# Side-chain changes in a minibinder against a YbaB/EbfC protein

The binder covered a patch of its target, a YbaB/EbfC DNA-binding family protein, made of a helix, a short strand near the C-terminus and neighbouring loops. This surface offered arginines, glutamates, a tyrosine, valines and exposed backbone.

Target sequence: MDLNAAQQAFEANYQQDPRDGLTVTASTGDGELRVEVRHLDADGETRGFTVVAQPTEGEDKSAEDVGRDVAEVVERELAYGQLPARGEDGEYRRIVV

Starting minibinder, 82 residues: MNLERVARAADIVGVKYSDNPPIQFAVEDVLRLVRRIANTGDDKKKRQYQADLRGQLAYLRDLVRGQGDARNVRAVERLLAQ

Folding the sequences together gives this model.
Amino acid sequence: MDLNAAQQAFEANYQQDPRDGLTVTASTGDGELRVEVRHLDADGETRGFTVVAQPTEGEDKSAEDVGRDVAEVVERELAYGQLPARGEDGEYRRIVV
Amino acid sequence: MNLERVARAADIVGVKYSDNPPIQFAVEDVLRLVRRIANTGDDKKKRQYQADLRGQLAYLRDLVRGQGDARNVRAVERLLAQ
């Protein structure tokens, strides 16, 4: 799977949420597409999650399908999910697609 | 970690909270990770997915805790902690 193409597909499919303090940053590296969703609230606290997609054995998903799927998960979590603070390990919640 | 027990616990939670979209999505994410751990031959990826699964289970427990039906929440928390 071409991770740069998957990032381009994500960016083409993600409908940007206009919420103040929200940043959504896509990048590729270490064999995965990462989309970091971060919200800085008025109190200076940052909350959020990271969606990751990696090549999986035995699956034949196109970069376009992966990018679209990641965009859907980001939108789903912004609409219905919670924006948790970092966990006890200091890391934001990871969602594997 | 016992993947069969985790999958069974997630299924039970999904049934109990079948009309709760955030919990349904979290259950789906747990089950996807269980399948990836079972199907991954790469030890490094498997360890990464196992760490991700622990985090996703904690998130699911937090969502269930927020439901406010204390007795049912305690029963579910015990199930997920196995």

The binder's second helix lay across target R76 and Y80 and reached V96 and V97, while its third helix faced target Q54, Q82, R93 and R94. All structures and binding outcomes here were computed, not measured. Each candidate carried one mutation of the template, meaning the best design up to that point, and only improvements were carried forward.

## D29L

Binder D29, in the second helix, formed salt bridges with target R76 and R93, close to the like charge of E77. With leucine there, predicted engagement with the target faded.

L29 met target V97 in a shifted pose, and binder F25 lost target R76 and Y80. The carboxylate had probably held the helix in register, which an uncharged side chain could not do.

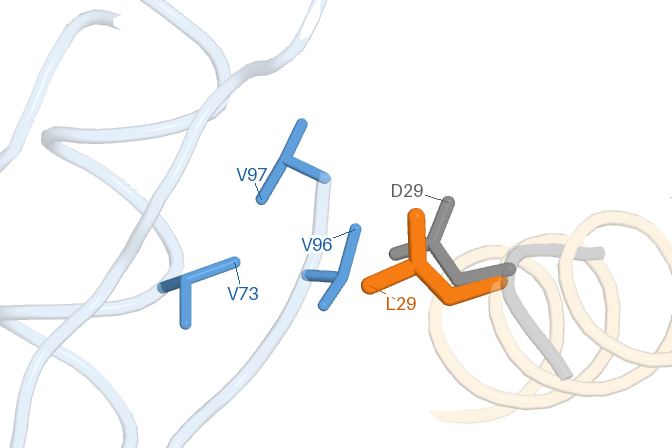
D29L near target V73, V96 and V97, with the old binder laid onto the new pose, the old side chain gray, the new one orange and target residues blue. Each close-up shows one of several predicted models, with close polar atoms joined by dashes; the discussion ignores those that don't recur across predictions.

## R32Q

Binder R32, in the second helix, hydrogen-bonded to the backbone of target V96 and rested against V97, near the positive R76. The change to glutamine left the modelled hold neither tighter nor looser.

Q32 only grazed those valines. Relief from charge repulsion may have offset the lost contacts.

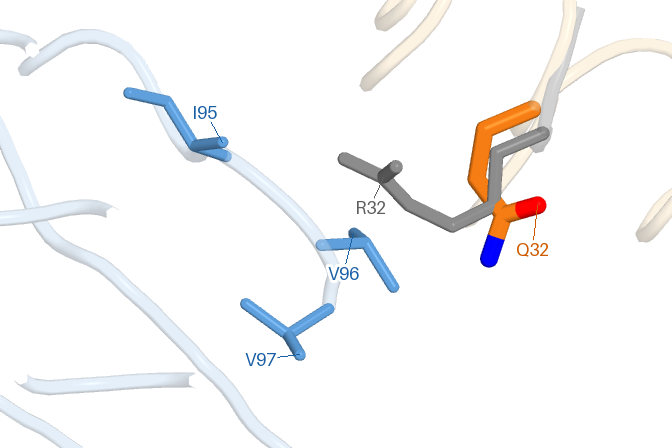
R32Q beside target I95, V96 and V97.

## T40Y

Binder T40 sat in a loop, just brushing target E57. Following T40Y, the binder was expected to bind about as tightly as the template.

The tyrosine lay against E57, but a ring beside a charged residue at the interface edge probably buried little useful surface.

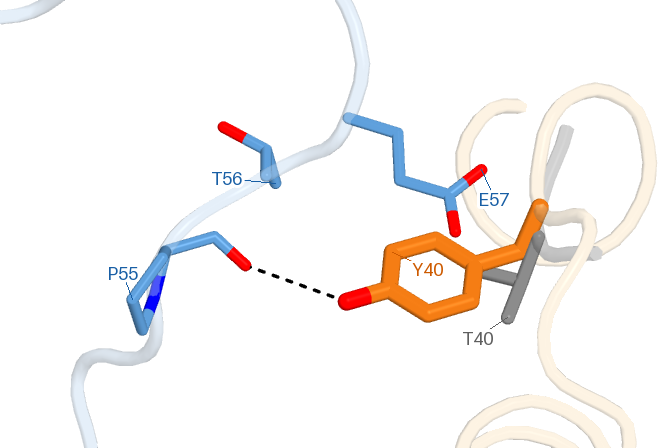
T40Y beside target P55, T56 and E57.

## Y59Q

Binder Y59, in the third helix, leaned on target Q82 and R93, hydrogen-bonding to R93 and the Q82 backbone. The glutamine variant's computed engagement remained steady.

Q59 hydrogen-bonded to Q82 and still touched R93, while binder L63 lost contact with Q82. One set of polar contacts apparently stood in for another.

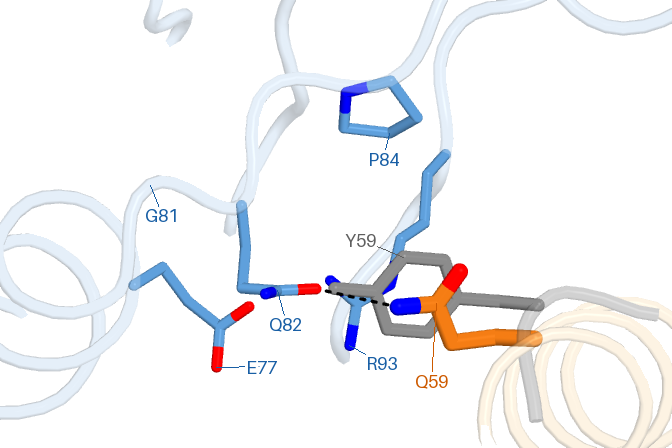
Y59Q among target E77, G81, Q82, P84 and R93.

## Y59H

The same binder tyrosine, lying against target Q82 and R93, was changed to histidine. The predicted hold was tighter, and this candidate became the template.

H59 kept both a hydrogen bond and close contact with R93, although it and binder L63 no longer engaged Q82. A compact ring without tyrosine's projecting hydroxyl may have fitted more easily, but the contacts alone did not explain the gain.

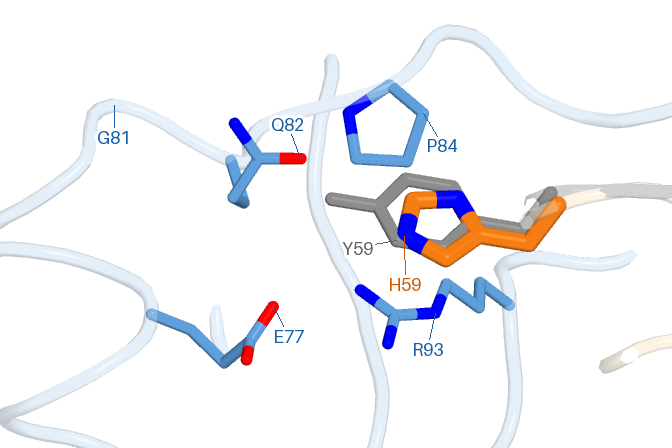
Y59H among target E77, G81, Q82, P84 and R93.

## F25H

Binder F25, in the second helix, pressed against target R76 and Y80. Following F25H, the binder was predicted to bind far less tightly.

H25 still touched R76 and hydrogen-bonded to Y80, but binder P21 lost its contact with Y80. This patch probably preferred a broad nonpolar face. A new hydrogen bond need not repay lost packing, because its partners must first give up their bonds to water.

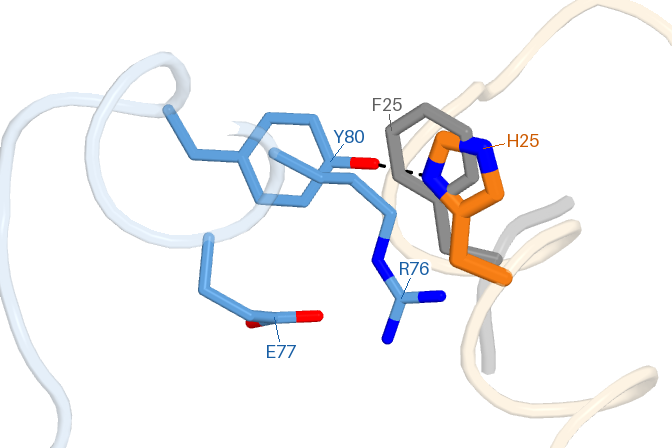
F25H beside target R76, E77 and Y80.

## Q56N

In the current template, binder Q56 in the third helix made only glancing contact with target R93 and R94. With asparagine, predicted engagement intensified greatly, and Q56N joined Y59H in the template.

N56 nestled against R93 and hydrogen-bonded to it and to the R94 backbone. Binder Y49, D52 and H59 also gained contacts with target V96, R94 and Q82, respectively. Removing a methylene probably placed the same amide at a better distance from the strand, letting its neighbours settle too.

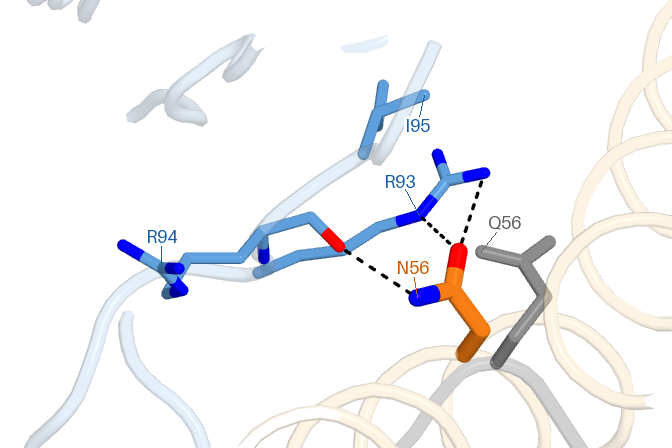
Q56N beside target R93, R94 and I95.

## R32K

Binder R32, still bonded to the backbone of target V96 and touching V97 near R76, was changed to lysine. The computed hold was essentially unchanged.

K32 kept V97, lost the backbone bond and sat near the positive target K61 instead of R76. Binder R36 gained a salt bridge with target E59, so gains and losses may have cancelled.

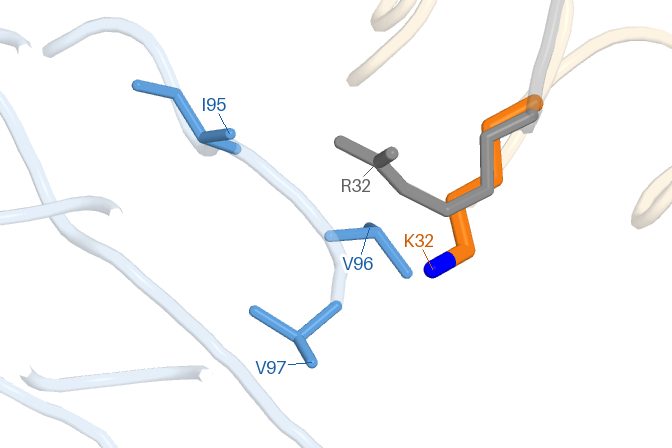
R32K beside target I95, V96 and V97.

## N56D

Binder N56 hydrogen-bonded to target R93 and the R94 backbone. With aspartate in its place, the binder was expected to bind far less tightly.

D56 formed a salt bridge with R93, but the backbone bond vanished, as did contacts made by binder Q48, Y49 and H59. Aspartate resembles asparagine in shape, yet its charged side chain cannot donate a hydrogen bond. Taken with glutamine's result, this suggested that the site needed both a short reach and an amide.

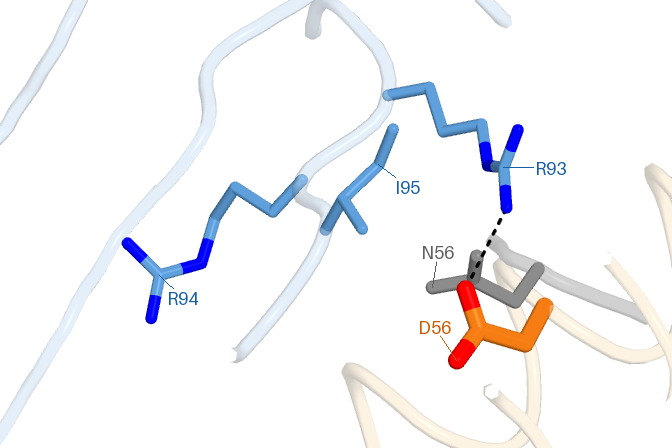
N56D beside target R93, R94 and I95.

## D52E

Binder D52, in the third helix, formed a salt bridge with target R94 and lay against R94 and V96. The glutamate variant's modelled engagement weakened.

E52 preserved those interactions, but binder Q48, Y49 and N56 lost packing against target R94, V96 and R93, respectively. The extra methylene probably disturbed the fit along the helix, even though the charge was conserved.

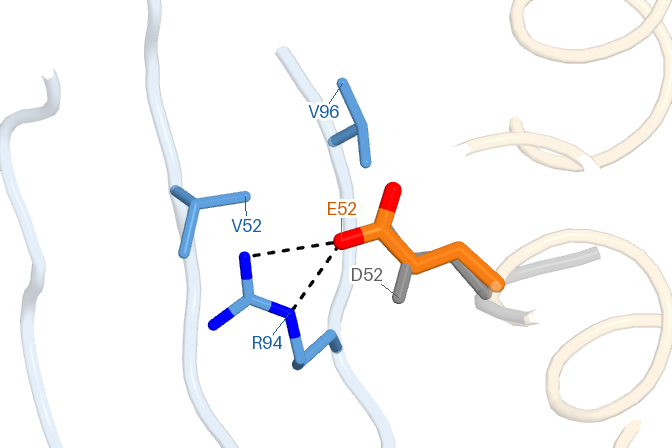
D52E near target V52, R94 and V96.

## L33Y

Binder L33, in the second helix, made nonpolar contact with target V96. Changing it to tyrosine neither tightened nor loosened the predicted hold.

Y33 touched target I95 and V96 and hydrogen-bonded to the backbone of R94 and V96. However, binder Y49 and D52 lost their contacts with V96. The larger residue seemed to take over surface that its neighbours had already covered.

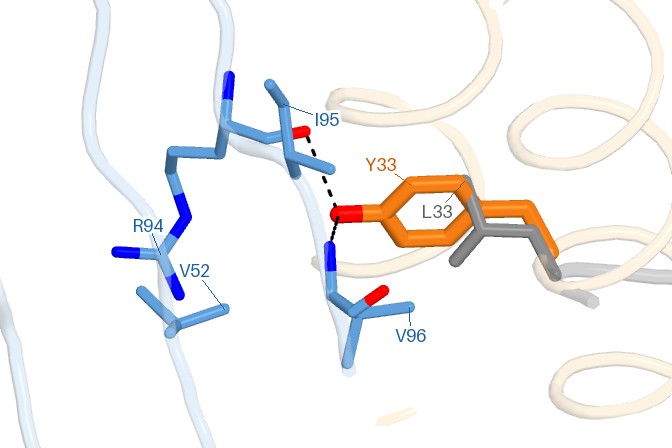
L33Y near target V52, R94, I95 and V96.

## A26N

Binder A26, in the second helix, scarcely reached target R93. Following A26N, computed binding was about as tight as the template's.

N26 hydrogen-bonded to R93. That arginine already had partners in binder D29, N56 and H59, so another may have added little.

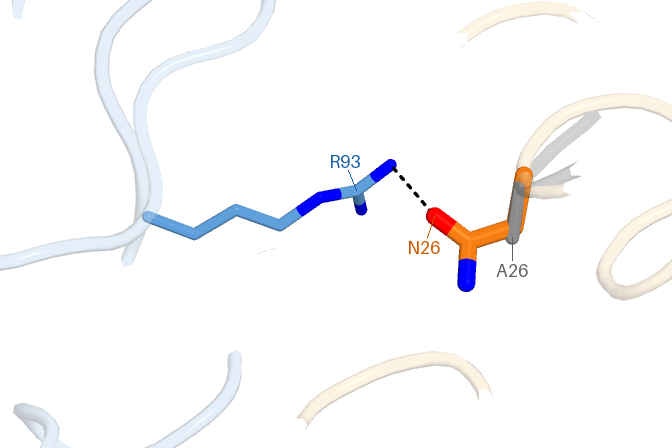
A26N beside target R93.

## N39R

Binder N39, at the end of the second helix, skimmed target E57. The arginine variant's predicted engagement held steady.

R39 found no lasting target contact despite carrying the opposite charge to E57. It probably remained out in solvent.

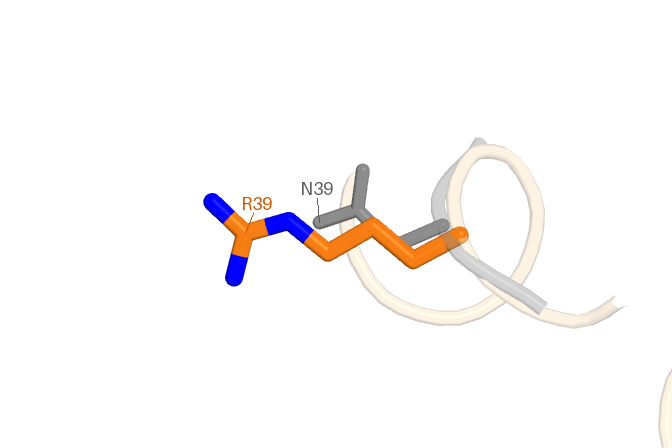
N39R, with no target residue close enough to be drawn.

## Y17H

Binder Y17 lay in a loop and had no persistent contact with the target. The change to histidine tightened the modelled hold, and Y17H was added to the template.

H17 made no persistent contact either, so the interface offered no explanation. An effect on the binder's own loop conformation was one possibility.

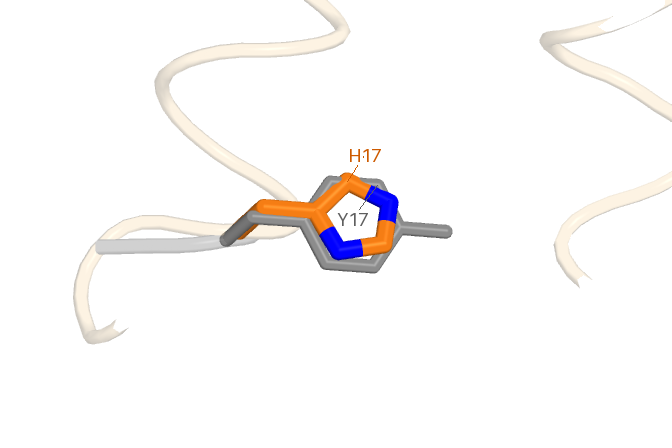
Y17H, with no target residue near enough to appear.

## H59F

Binder H59 hydrogen-bonded to target Q82 and R93 and rested on R93. Following H59F, the binder was expected to bind about as tightly as the template.

F59 lay against target Q82, P84 and R93, apparently replacing hydrogen bonds with broader packing. This fitted the idea that a ring without a hydroxyl suited the position.

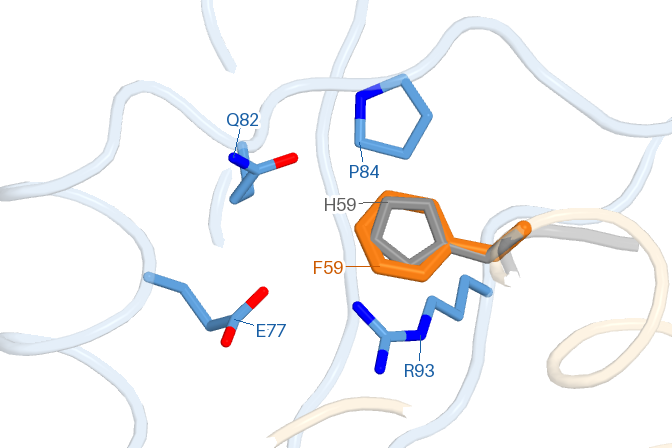
H59F among target E77, Q82, P84 and R93.

## A26G

Binder A26, at the fringe of target R93, was changed to glycine. Computed engagement stayed about level.

G26 was likewise only marginally in contact with R93, suggesting that the methyl group had contributed little.

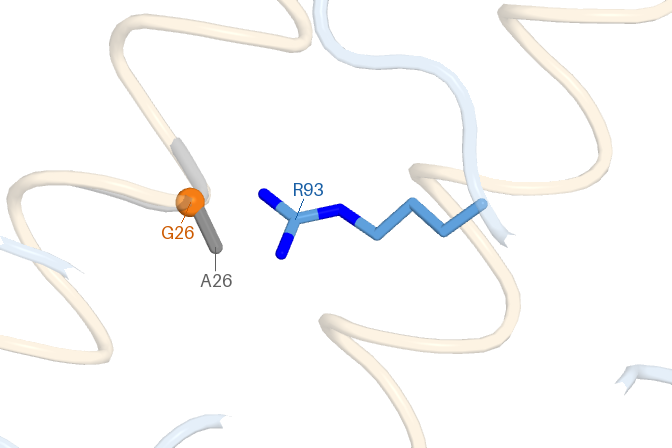
A26G beside target R93.

## Y17H, Q56N and Y59H together

The best design overall carried Y17H, Q56N and Y59H. It was predicted to bind far better than the starting design, and its interface was modelled with confidence.

Final sequence: MNLERVARAADIVGVKHSDNPPIQFAVEDVLRLVRRIANTGDDKKKRQYQADLRGNLAHLRDLVRGQGDARNVRAVERLLAQ

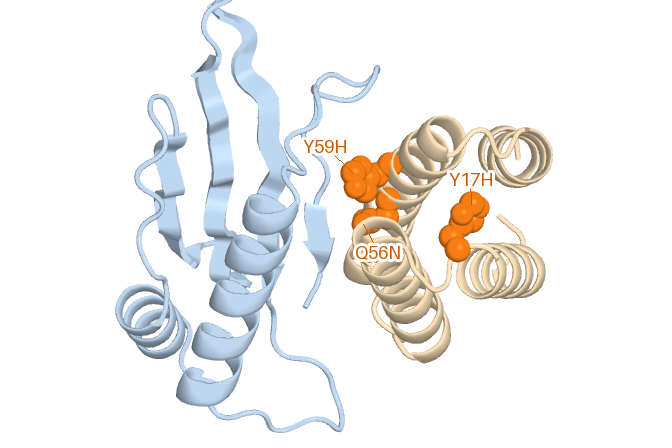
The whole final complex, with the target pale blue, the binder pale orange and side chains that differ from the start as orange spheres.

Against the target's helix, the predictions favored a nonpolar ring at binder position 25, covering target R76 and Y80, and an aspartate at binder 29, bridging target R76 and R93. Along the strand they favored short polar side chains: aspartate at binder 52 for target R94, and especially asparagine at binder 56 for target R93 and the R94 backbone. Histidine or phenylalanine suited binder 59, and histidine was preferred at binder 17 for unclear reasons. Binder positions 26, 32, 33, 39 and 40 tolerated the substitutions tried without benefiting from them.

The predictions argued against making binder 25 polar, replacing the acid at 29 with a hydrophobic residue, lengthening 52 or 56, or making 56 acidic. Overall, they favored side chains that preserved their neighbours' fit, and an added hydrogen bond or salt bridge was not enough by itself.